# Mutating a minibinder against a UspA domain-containing protein

The target is a UspA domain-containing protein from Bacillota.

Target sequence: MLKLLVPIDGSERSKQSIDWIKGRYKPEEVSVTLLMVREDWDNIRCKEQYAAAKEEVLPLLQQSADTLSGFSVVTEVRFGRAGEEILRFAEEKEIDTIVMTKSTKSGWIQMIGSVATQVVKYAKCVVVIVPEQPTKQTGN

Starting binder sequence: RRRLRRYYGFAFDEDNFAVAFEDDDGAVIVIPARAAEEFEPDEPDEESYERLARLAERVLRLR

Co-folded model of the target and the binder:
């Protein structure tokens, strides 16, 4: 059974990673963790503020988890620099494969690519880079 | 029979090397040296590439 990690950034790109998983695996083959890393931790100074910041994003994470109906899904929120927290989480939880989307919005490729590049460079596990929505067809 | 389209090595720096495979749908399976433990810091030889390709196929559920 593969342990998959999917970083969630709130964009449509995260949905592409989830769709890729659903098209590739049967639910019994994998367990999925959806991880959001909030990089705005400088404004969080106590446990109450951390809890509030986490609750602020839970609906988005739950919405994403609901699209993986039938799969074993866990949601997680971490605070820090995205690449560092993704790598730390993957090692801490012994993730087998990190699934990331390469691109997001036009003009943002460099920034999203920087996190993916950092993850690929330092990961101790396999990393899958899902392409941008190259086609809208599937032939369903 | 579906297969990986191509493979190649990446050196990010002296200590960070990875092998990448692209499947037919455009997904790129990257196996960092730190994950494989099957090759030294240098570029993998042909047998190592074949082993890494089989790992990528298992991740992709290819047969």
């Amino acid at each position: 059974m593969l342990k998959l990690l999917v970083p969630i950034d709130g964009s449509e790109r995260s949905k592409q990673s989830i769709d890729w998983i659903k098209g590739r695996y049967k639910p019994e083959e994998v367990s999925v963790t959806l991880l959001m890393v909030r990089e705005d931790w400088d404004n969080i100074r106590c446990k109450e503020q951390y809890a509030a910041a986490k609750e602020e994003v839970l609906p988005l994470l739950q919405q994403s988890a609901d699209t993986l109906s039938g799969f074993s899904v866990v949601t997680e929120v971490r605070f820090g620099r995205a690449g560092e927290e993704i790598l730390r989480f993957a090692e801490e939880k012994e993730i087998d494969t990190i699934v990331m989307t390469k691109s997001t919005k036009s003009g943002w490729i460099q920034m999203i690519g920087s996190v993916a590049t950092q993850v690929v460079k330092y990961a101790k596990c396999v990393v899958v880079i899902v392409p941008e929505q190259p086609t809208k067809q599937t032939g369903n | 029979r579906r297969r990986l389209r191509r493979y190649y090595g990446f050196a990010f720096d002296e200590d960070n090397f990875a092998v990448a495979f692209e499947d037919d749908d455009g997904a790129v399976i990257v196996i960092p040296a730190r994950a494989a433990e099957e090759f030294e810091p240098d570029e993998p030889d042909e047998e190592s590439y074949e082993r890494l390709a089989r790992l990528a196929e298992r991740v992709l559920r290819l047969r």

All structures and outcomes here come from a prediction model, and no binding was measured.

## Ala27 to Asn, Val28 to Thr

Binder Ala27 rests against target Trp20, and binder Val28 forms a backbone hydrogen bond with target Ile129. What happens when they become Asn and Thr?

The candidate ranks lower, so the start remains the working design. Asn27 hydrogen-bonds to Trp20 and Thr28 keeps the backbone bond, which leaves the drop unexplained.

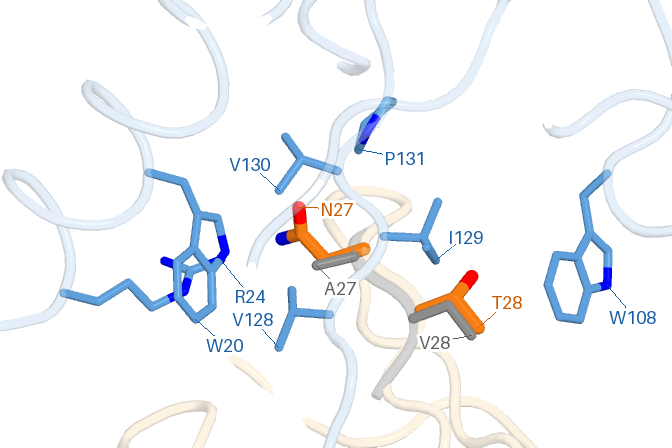
Ala27 to Asn and Val28 to Thr near target Trp20 and Ile129, with old side chains gray, new ones orange and target residues blue. These views use one predicted model apiece and draw its polar contacts as dashes; the description keeps to bonds found in a majority of the models.

## Pro32 to Trp, Arg61 to His

Pro32 touches target Ala123, while Arg61 meets target Tyr25 and forms a salt bridge with Glu29. How do Trp and His fare in their places?

Predicted affinity is far lower, and the binder cannot be placed reliably. Bulky Trp may not fit, or the shorter, mostly neutral His may forfeit the salt bridge.

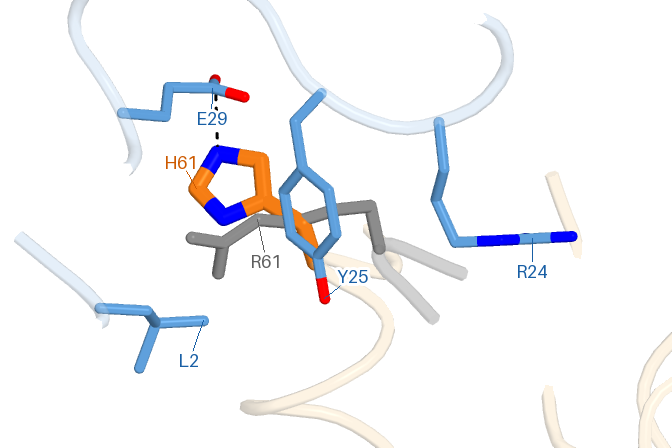
Arg61 to His, with target Arg24, Tyr25 and Glu29.

## Pro32 to Ser, Arg61 to Lys

What if the same residues, beside target Ala123 and Glu29 respectively, become Ser and Lys?

This candidate scores below the working design. Ser32 hydrogen-bonds to the Ala123 backbone, but Lys61 retains only its contact with target Tyr25. The missing salt bridge may be the cost.

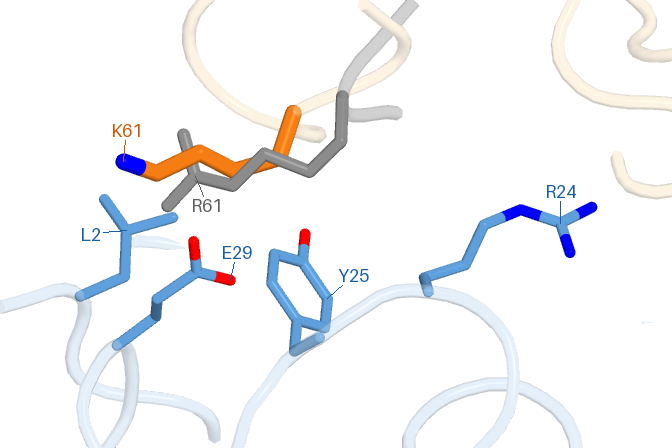
Arg61 to Lys, with target Tyr25 and Glu29.

## Phe12 to Ile, Val30 to Ile

Phe12 covers target Val120 and Lys121; Val30 touches Val120 and pairs with the backbone of target Val127. What does Ile do at both positions?

The modelled interaction gets weaker. Ile30 preserves its contacts, but Ile12 misses Val120, suggesting that a broad ring covers this patch better.

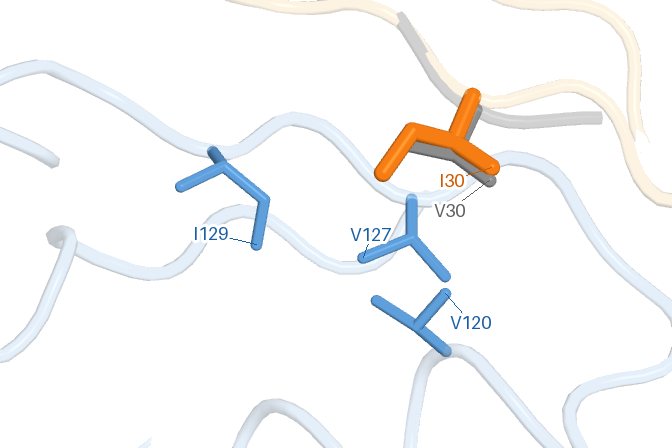
Val30 to Ile, with target Val120, Val127 and Ile129.

## Ala27 to Asn, Ile29 to Ala

Ala27 lies against target Trp20, and Ile29 grazes target Val126, Val127 and Val128. How does pairing Asn27 with Ala29 turn out?

It ranks higher and becomes the working design. Asn27 hydrogen-bonds to Trp20 and touches target Pro131, while binder Leu60 gains target Val128. Since Asn27 brought no gain alongside Thr28, the smaller Ala29 may help by letting the surfaces settle together.

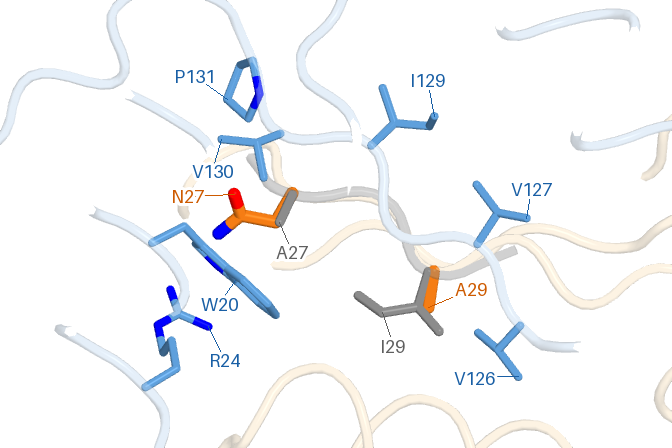
Ala27 to Asn and Ile29 to Ala, with target Trp20, Val126 and Pro131.

## Ala35 to Leu, Arg61 to Lys

Ala35 sits against target Lys124 and Cys125, and Arg61 against target Arg24, Tyr25 and Glu29. What follows from Leu and Lys here?

Predicted affinity is about the same, and neither mutation is kept. Leu35 holds only Cys125. This time Lys61 keeps the Glu29 salt bridge, so Lys can apparently serve when it reaches that partner.

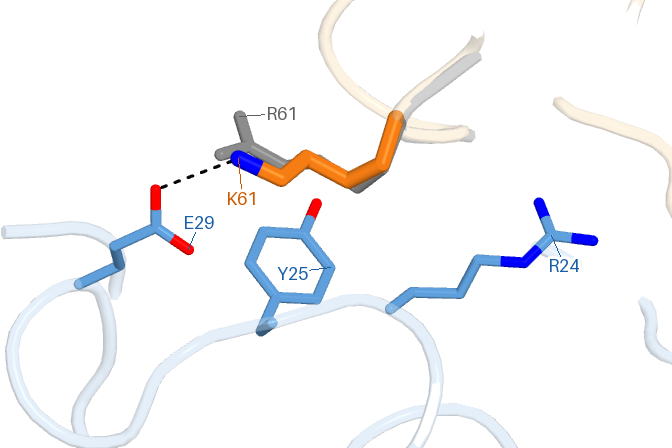
Arg61 to Lys beside target Arg24, Tyr25 and Glu29.

## Asn27 to Lys, Leu62 to Tyr

Asn27 hydrogen-bonds to target Trp20, and Leu62 brushes target Arg24. What is the effect of Lys27 with Tyr62?

The result is a far poorer predicted binder. The Trp20 hydrogen bond goes, Tyr62 finds no lasting partner, and binder Asp23 and Asp25 lose their salt bridges to Arg24. Another positive charge near Arg24 may upset that arrangement.

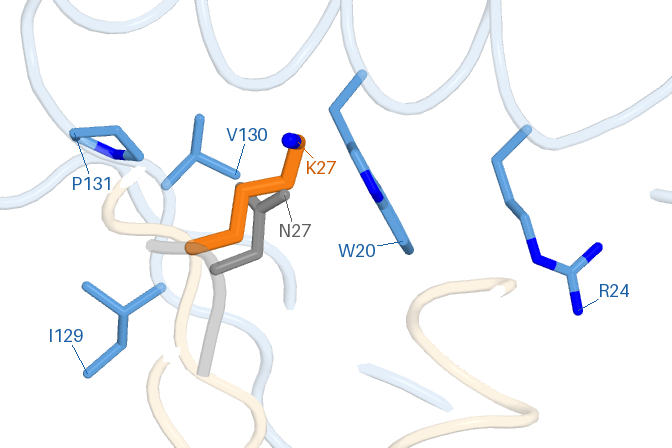
Asn27 to Lys, with target Trp20, Arg24 and Pro131.

## Arg2 to Gln, Val28 to Leu

Arg2 lies against the similarly charged target Arg24, and Val28 bonds to the backbone of target Ile129. Do Gln and Leu make a difference?

The candidate ranks about level and is set aside. Gln2 removes the like charge and Leu28 adds packing against Ile129, but binder Asn27 and Leu60 loosen their hold on target Trp20. These effects may cancel.

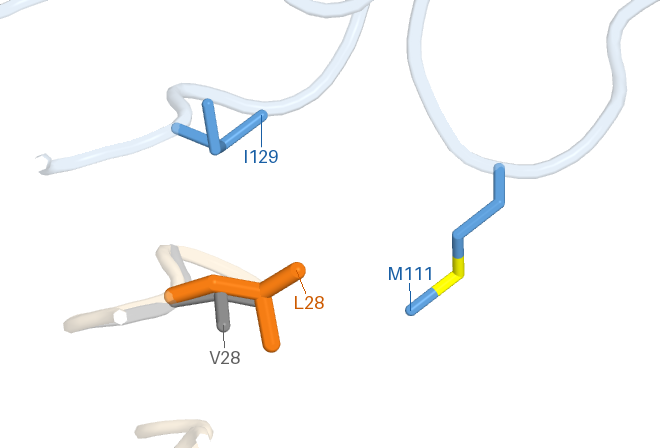
Val28 to Leu, with target Met111 and Ile129.

## Asp25 to Ala, Ala29 to Met

Asp25 forms a salt bridge with target Arg24, while Ala29 skims target Val126 and Val127. What comes of Ala25 and Met29?

Predicted affinity is lower. The salt bridge disappears, and Met29 meets Val126 while binder Leu55 and Val59 lose it. Either the lost charge or crowding could be responsible.

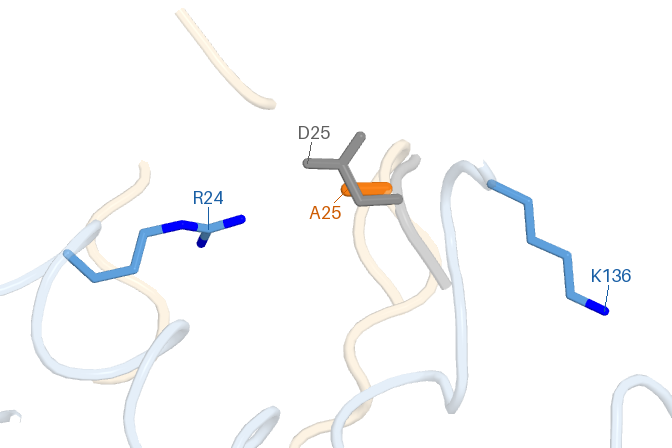
Asp25 to Ala, with target Arg24 and Lys136.

## Leu55 to Met, Leu60 to Gln

Leu55 contacts target Val126; Leu60 touches target Trp20 and Val128 and makes a backbone hydrogen bond to Arg24. How do Met55 and Gln60 compare?

They score far below the working design, with no dependable binding arrangement. Polar Gln plausibly suits this hydrophobic patch poorly, though Met55 may contribute.

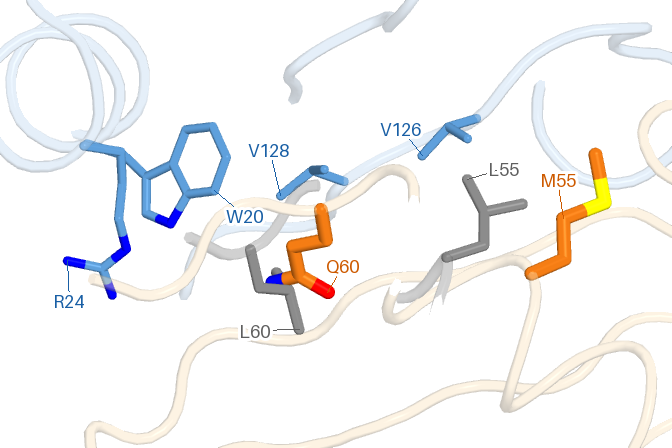
Leu55 to Met and Leu60 to Gln, with target Trp20, Val126 and Val128.

## Asn27 to Met, Leu60 to Gly

Asn27 and Leu60 both contact target Trp20. What happens with Met and Gly instead?

The modelled interaction gets much weaker, and the binder's position becomes uncertain. Met cannot reproduce Asn's hydrogen bond, while Gly offers no side chain and may destabilize the helix.

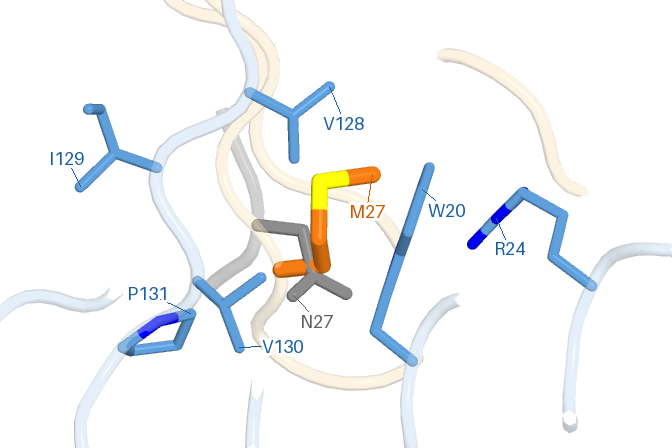
Asn27 to Met, with target Trp20 and Pro131.

## Asp23 to Gln, Ala35 to Tyr

Asp23 pairs with the charge of target Arg24, and Ala35 nestles against target Lys124 and Cys125. Where do Gln23 and Tyr35 leave the design?

It ranks far lower, without a trustworthy docked structure. Gln cannot form the salt bridge, and Tyr may be too large even though Leu was tolerated.

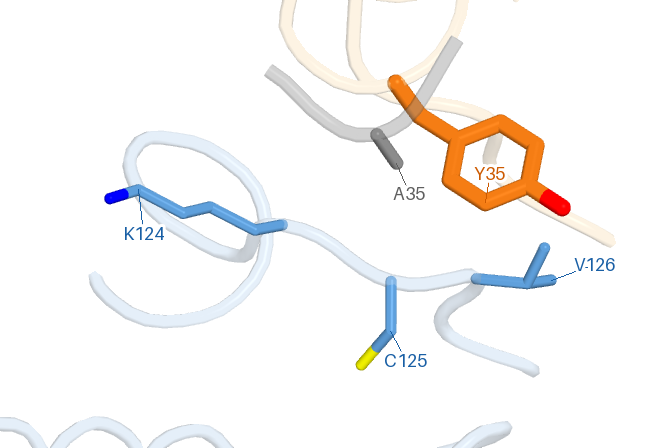
Ala35 to Tyr, with target Lys124, Cys125 and Val126.

## Val28 to Thr, Pro32 to Ser

Val28 pairs with the backbone of target Ile129, and Pro32 touches target Ala123. What do Thr and Ser do together?

This is a better predicted binder and the new working design. Thr28 keeps the pairing, and Ser32 hydrogen-bonds to the Ala123 backbone, perhaps outweighing lost contacts with target Trp20. Both mutations appeared earlier in lower-ranking candidates, so their company seems to matter.

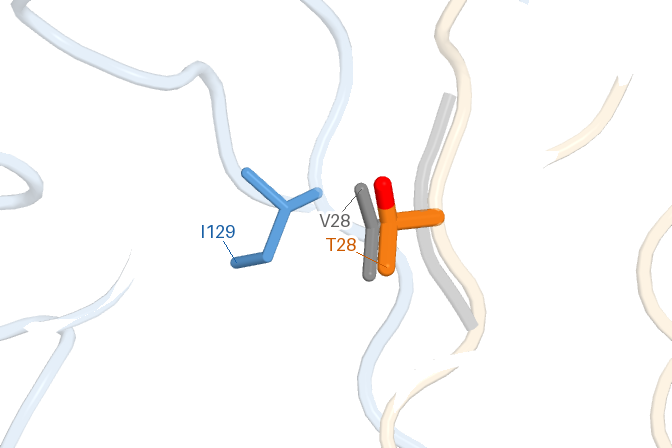
Val28 to Thr, with target Ile129.

## Arg34 to Pro, Arg63 to Gln

Arg34 leans on target Tyr122 and Lys124, while Arg63 has no lasting partner. How does the design respond to Pro34 and Gln63?

The modelled interaction is essentially unchanged, and neither is adopted. Pro34 keeps Lys124 but loses Tyr122, suggesting that contact is dispensable. Gln63 stays unengaged.

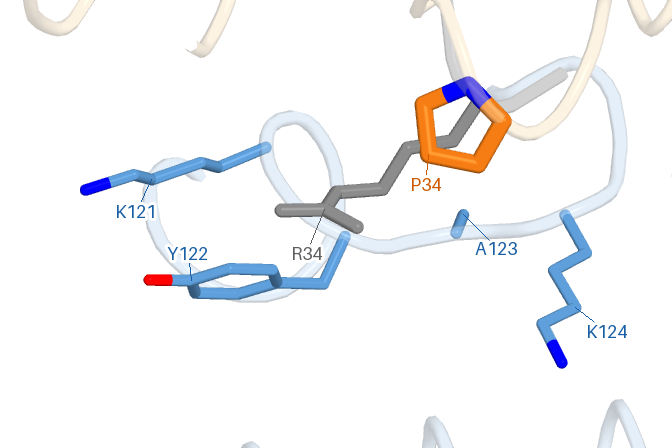
Arg34 to Pro, with target Tyr122 and Lys124.

## Phe10 to Trp, Arg61 to Tyr

Phe10 makes no consistent target contact, whereas Arg61 engages target Arg24, Tyr25 and Glu29. What do Trp10 and Tyr61 bring?

The candidate scores below the working design. Trp10 reaches target Val120, but Tyr61 keeps only Arg24, and binder Asp25 loses its salt bridge. Removing the positive partner for Glu29 is a likely factor.

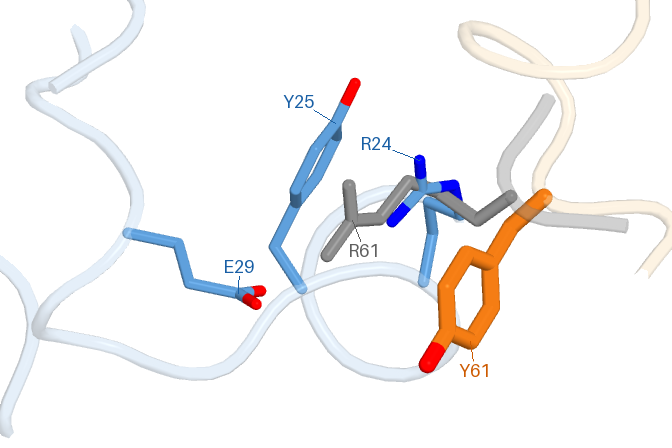
Arg61 to Tyr, with target Arg24, Tyr25 and Glu29.

## Asn27 to Asp, Thr28 to Leu

Asn27 rests on target Trp20, and Thr28 pairs with target Ile129. How do Asp and Leu perform?

Predicted affinity stays about level, so the working design stands. Asp27 hydrogen-bonds to Trp20 and forms a salt bridge with target Arg24, while Leu28 adds packing against Ile129. Why these additions bring no gain is unclear.

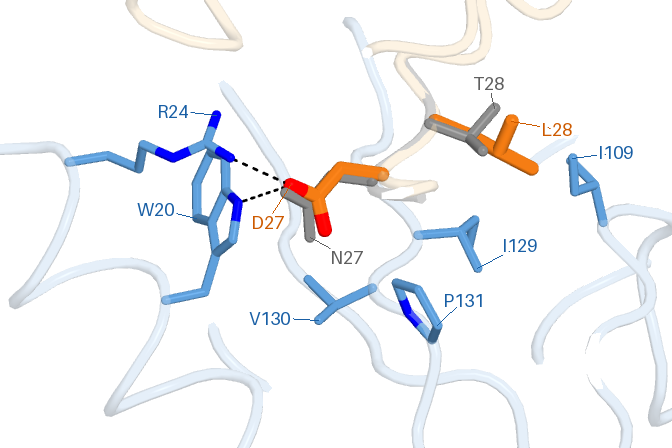
Asn27 to Asp and Thr28 to Leu, with target Trp20, Arg24 and Ile129.

## Ala36 to Met, Arg63 to Gln

Neither Ala36 nor Arg63 contacts the target consistently. What happens when they become Met and Gln?

The candidate ranks higher and takes over as the working design. The new side chains also stay clear of the target, but binder Ala35 gains a backbone bond with target Ala123, Glu38 meets target Lys124, and Phe39 meets target Val126. The benefit may be indirect, through a better-seated first helix, though neither mutation is tested alone.

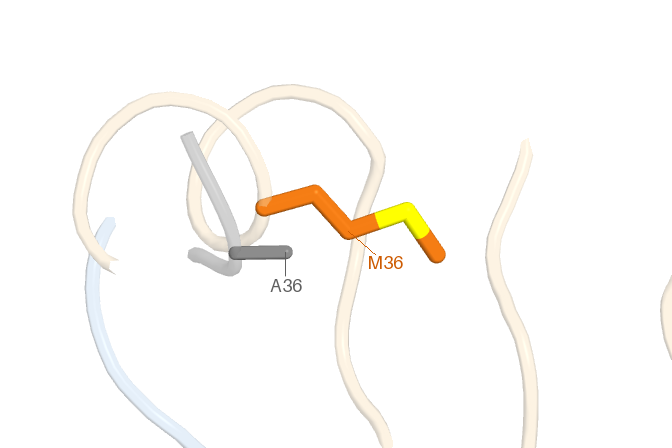
Ala36 to Met, with no target residue close enough to draw.

## Phe12 to Leu, Leu60 to Thr

Phe12 spans target Thr117, Val120 and Lys121, and Leu60 touches target Trp20 and Val128. How do Leu12 and Thr60 fare?

Predicted affinity is far lower, and no reliable complex emerges. Both replacements are smaller, so either may leave a hydrophobic patch poorly covered.

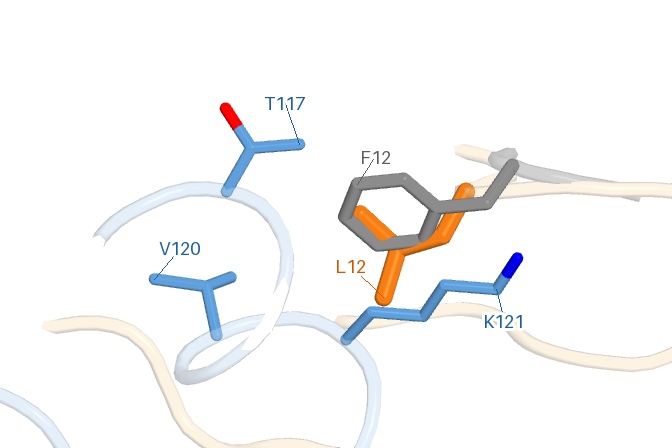
Phe12 to Leu, laid onto the earlier design's pose, with target Thr117, Val120 and Lys121.

## Asp23 to Ser, Ala29 to Gly

Asp23 forms a salt bridge with target Arg24, and Ala29 lightly contacts target Val126 and Val127. What do Ser and Gly do?

The design ranks far lower and cannot be docked with confidence. Ser gives up the charge, and flexible Gly may loosen the strand that pairs with the target.

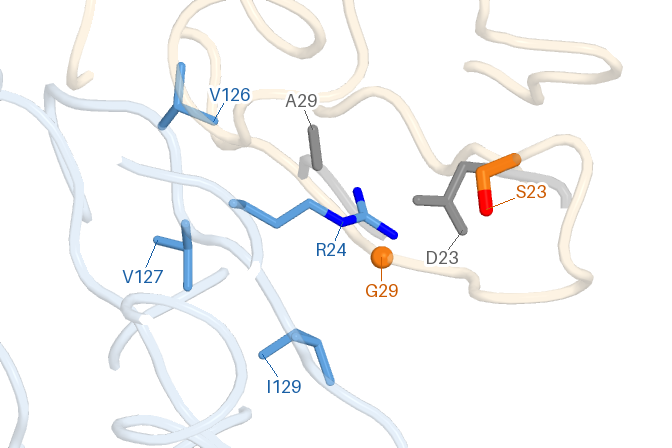
Asp23 to Ser and Ala29 to Gly, laid onto the earlier design's pose, with target Arg24, Val126 and Val127.

## What the predictions favor

The best design carries Asn27, Thr28, Ala29, Ser32, Met36 and Gln63. It ranks far higher than the start, with a confidently predicted interface.

Final binder sequence: RRRLRRYYGFAFDEDNFAVAFEDDDGNTAVISARAMEEFEPDEPDEESYERLARLAERVLRLQ

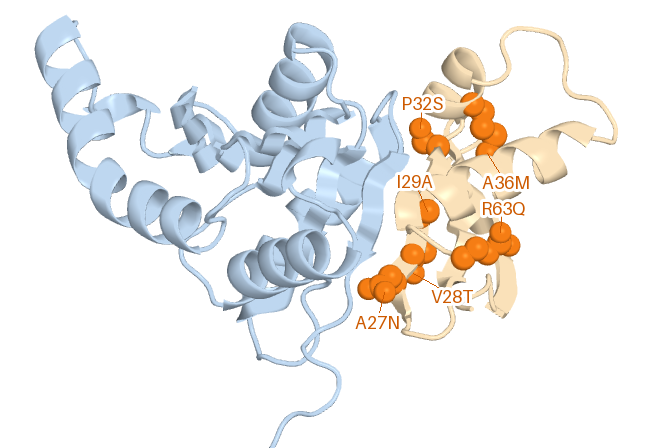
The final complex, with the target pale blue, the binder pale orange and side chains that differ from the start as orange spheres.

The predictions favor a binder strand whose positions 28 and 30 pair with the backbone of target Ile129 and Val127, with a small Ala between them. Small residues at binder positions 32 and 35 suit target Ala123 to Cys125. Hydrophobic cover comes from binder Phe12 over target Val120, Leu60 against target Trp20 and Val128, and Phe39 and Leu55 against target Val126.

Target Trp20 also accepts Asn or Asp at binder position 27. Charges are best matched: binder Asp23 and Asp25 to target Arg24, Asp13 to target Lys121, and Arg61 to target Glu29.

Because mutations come in pairs, individual blame is uncertain. Still, the predictions argue against shrinking Phe12 or Leu60, making Leu60 polar, neutralizing positions 23, 25 or 61, or placing Lys at 27, Gly at 29 or large aromatics at 32 or 35.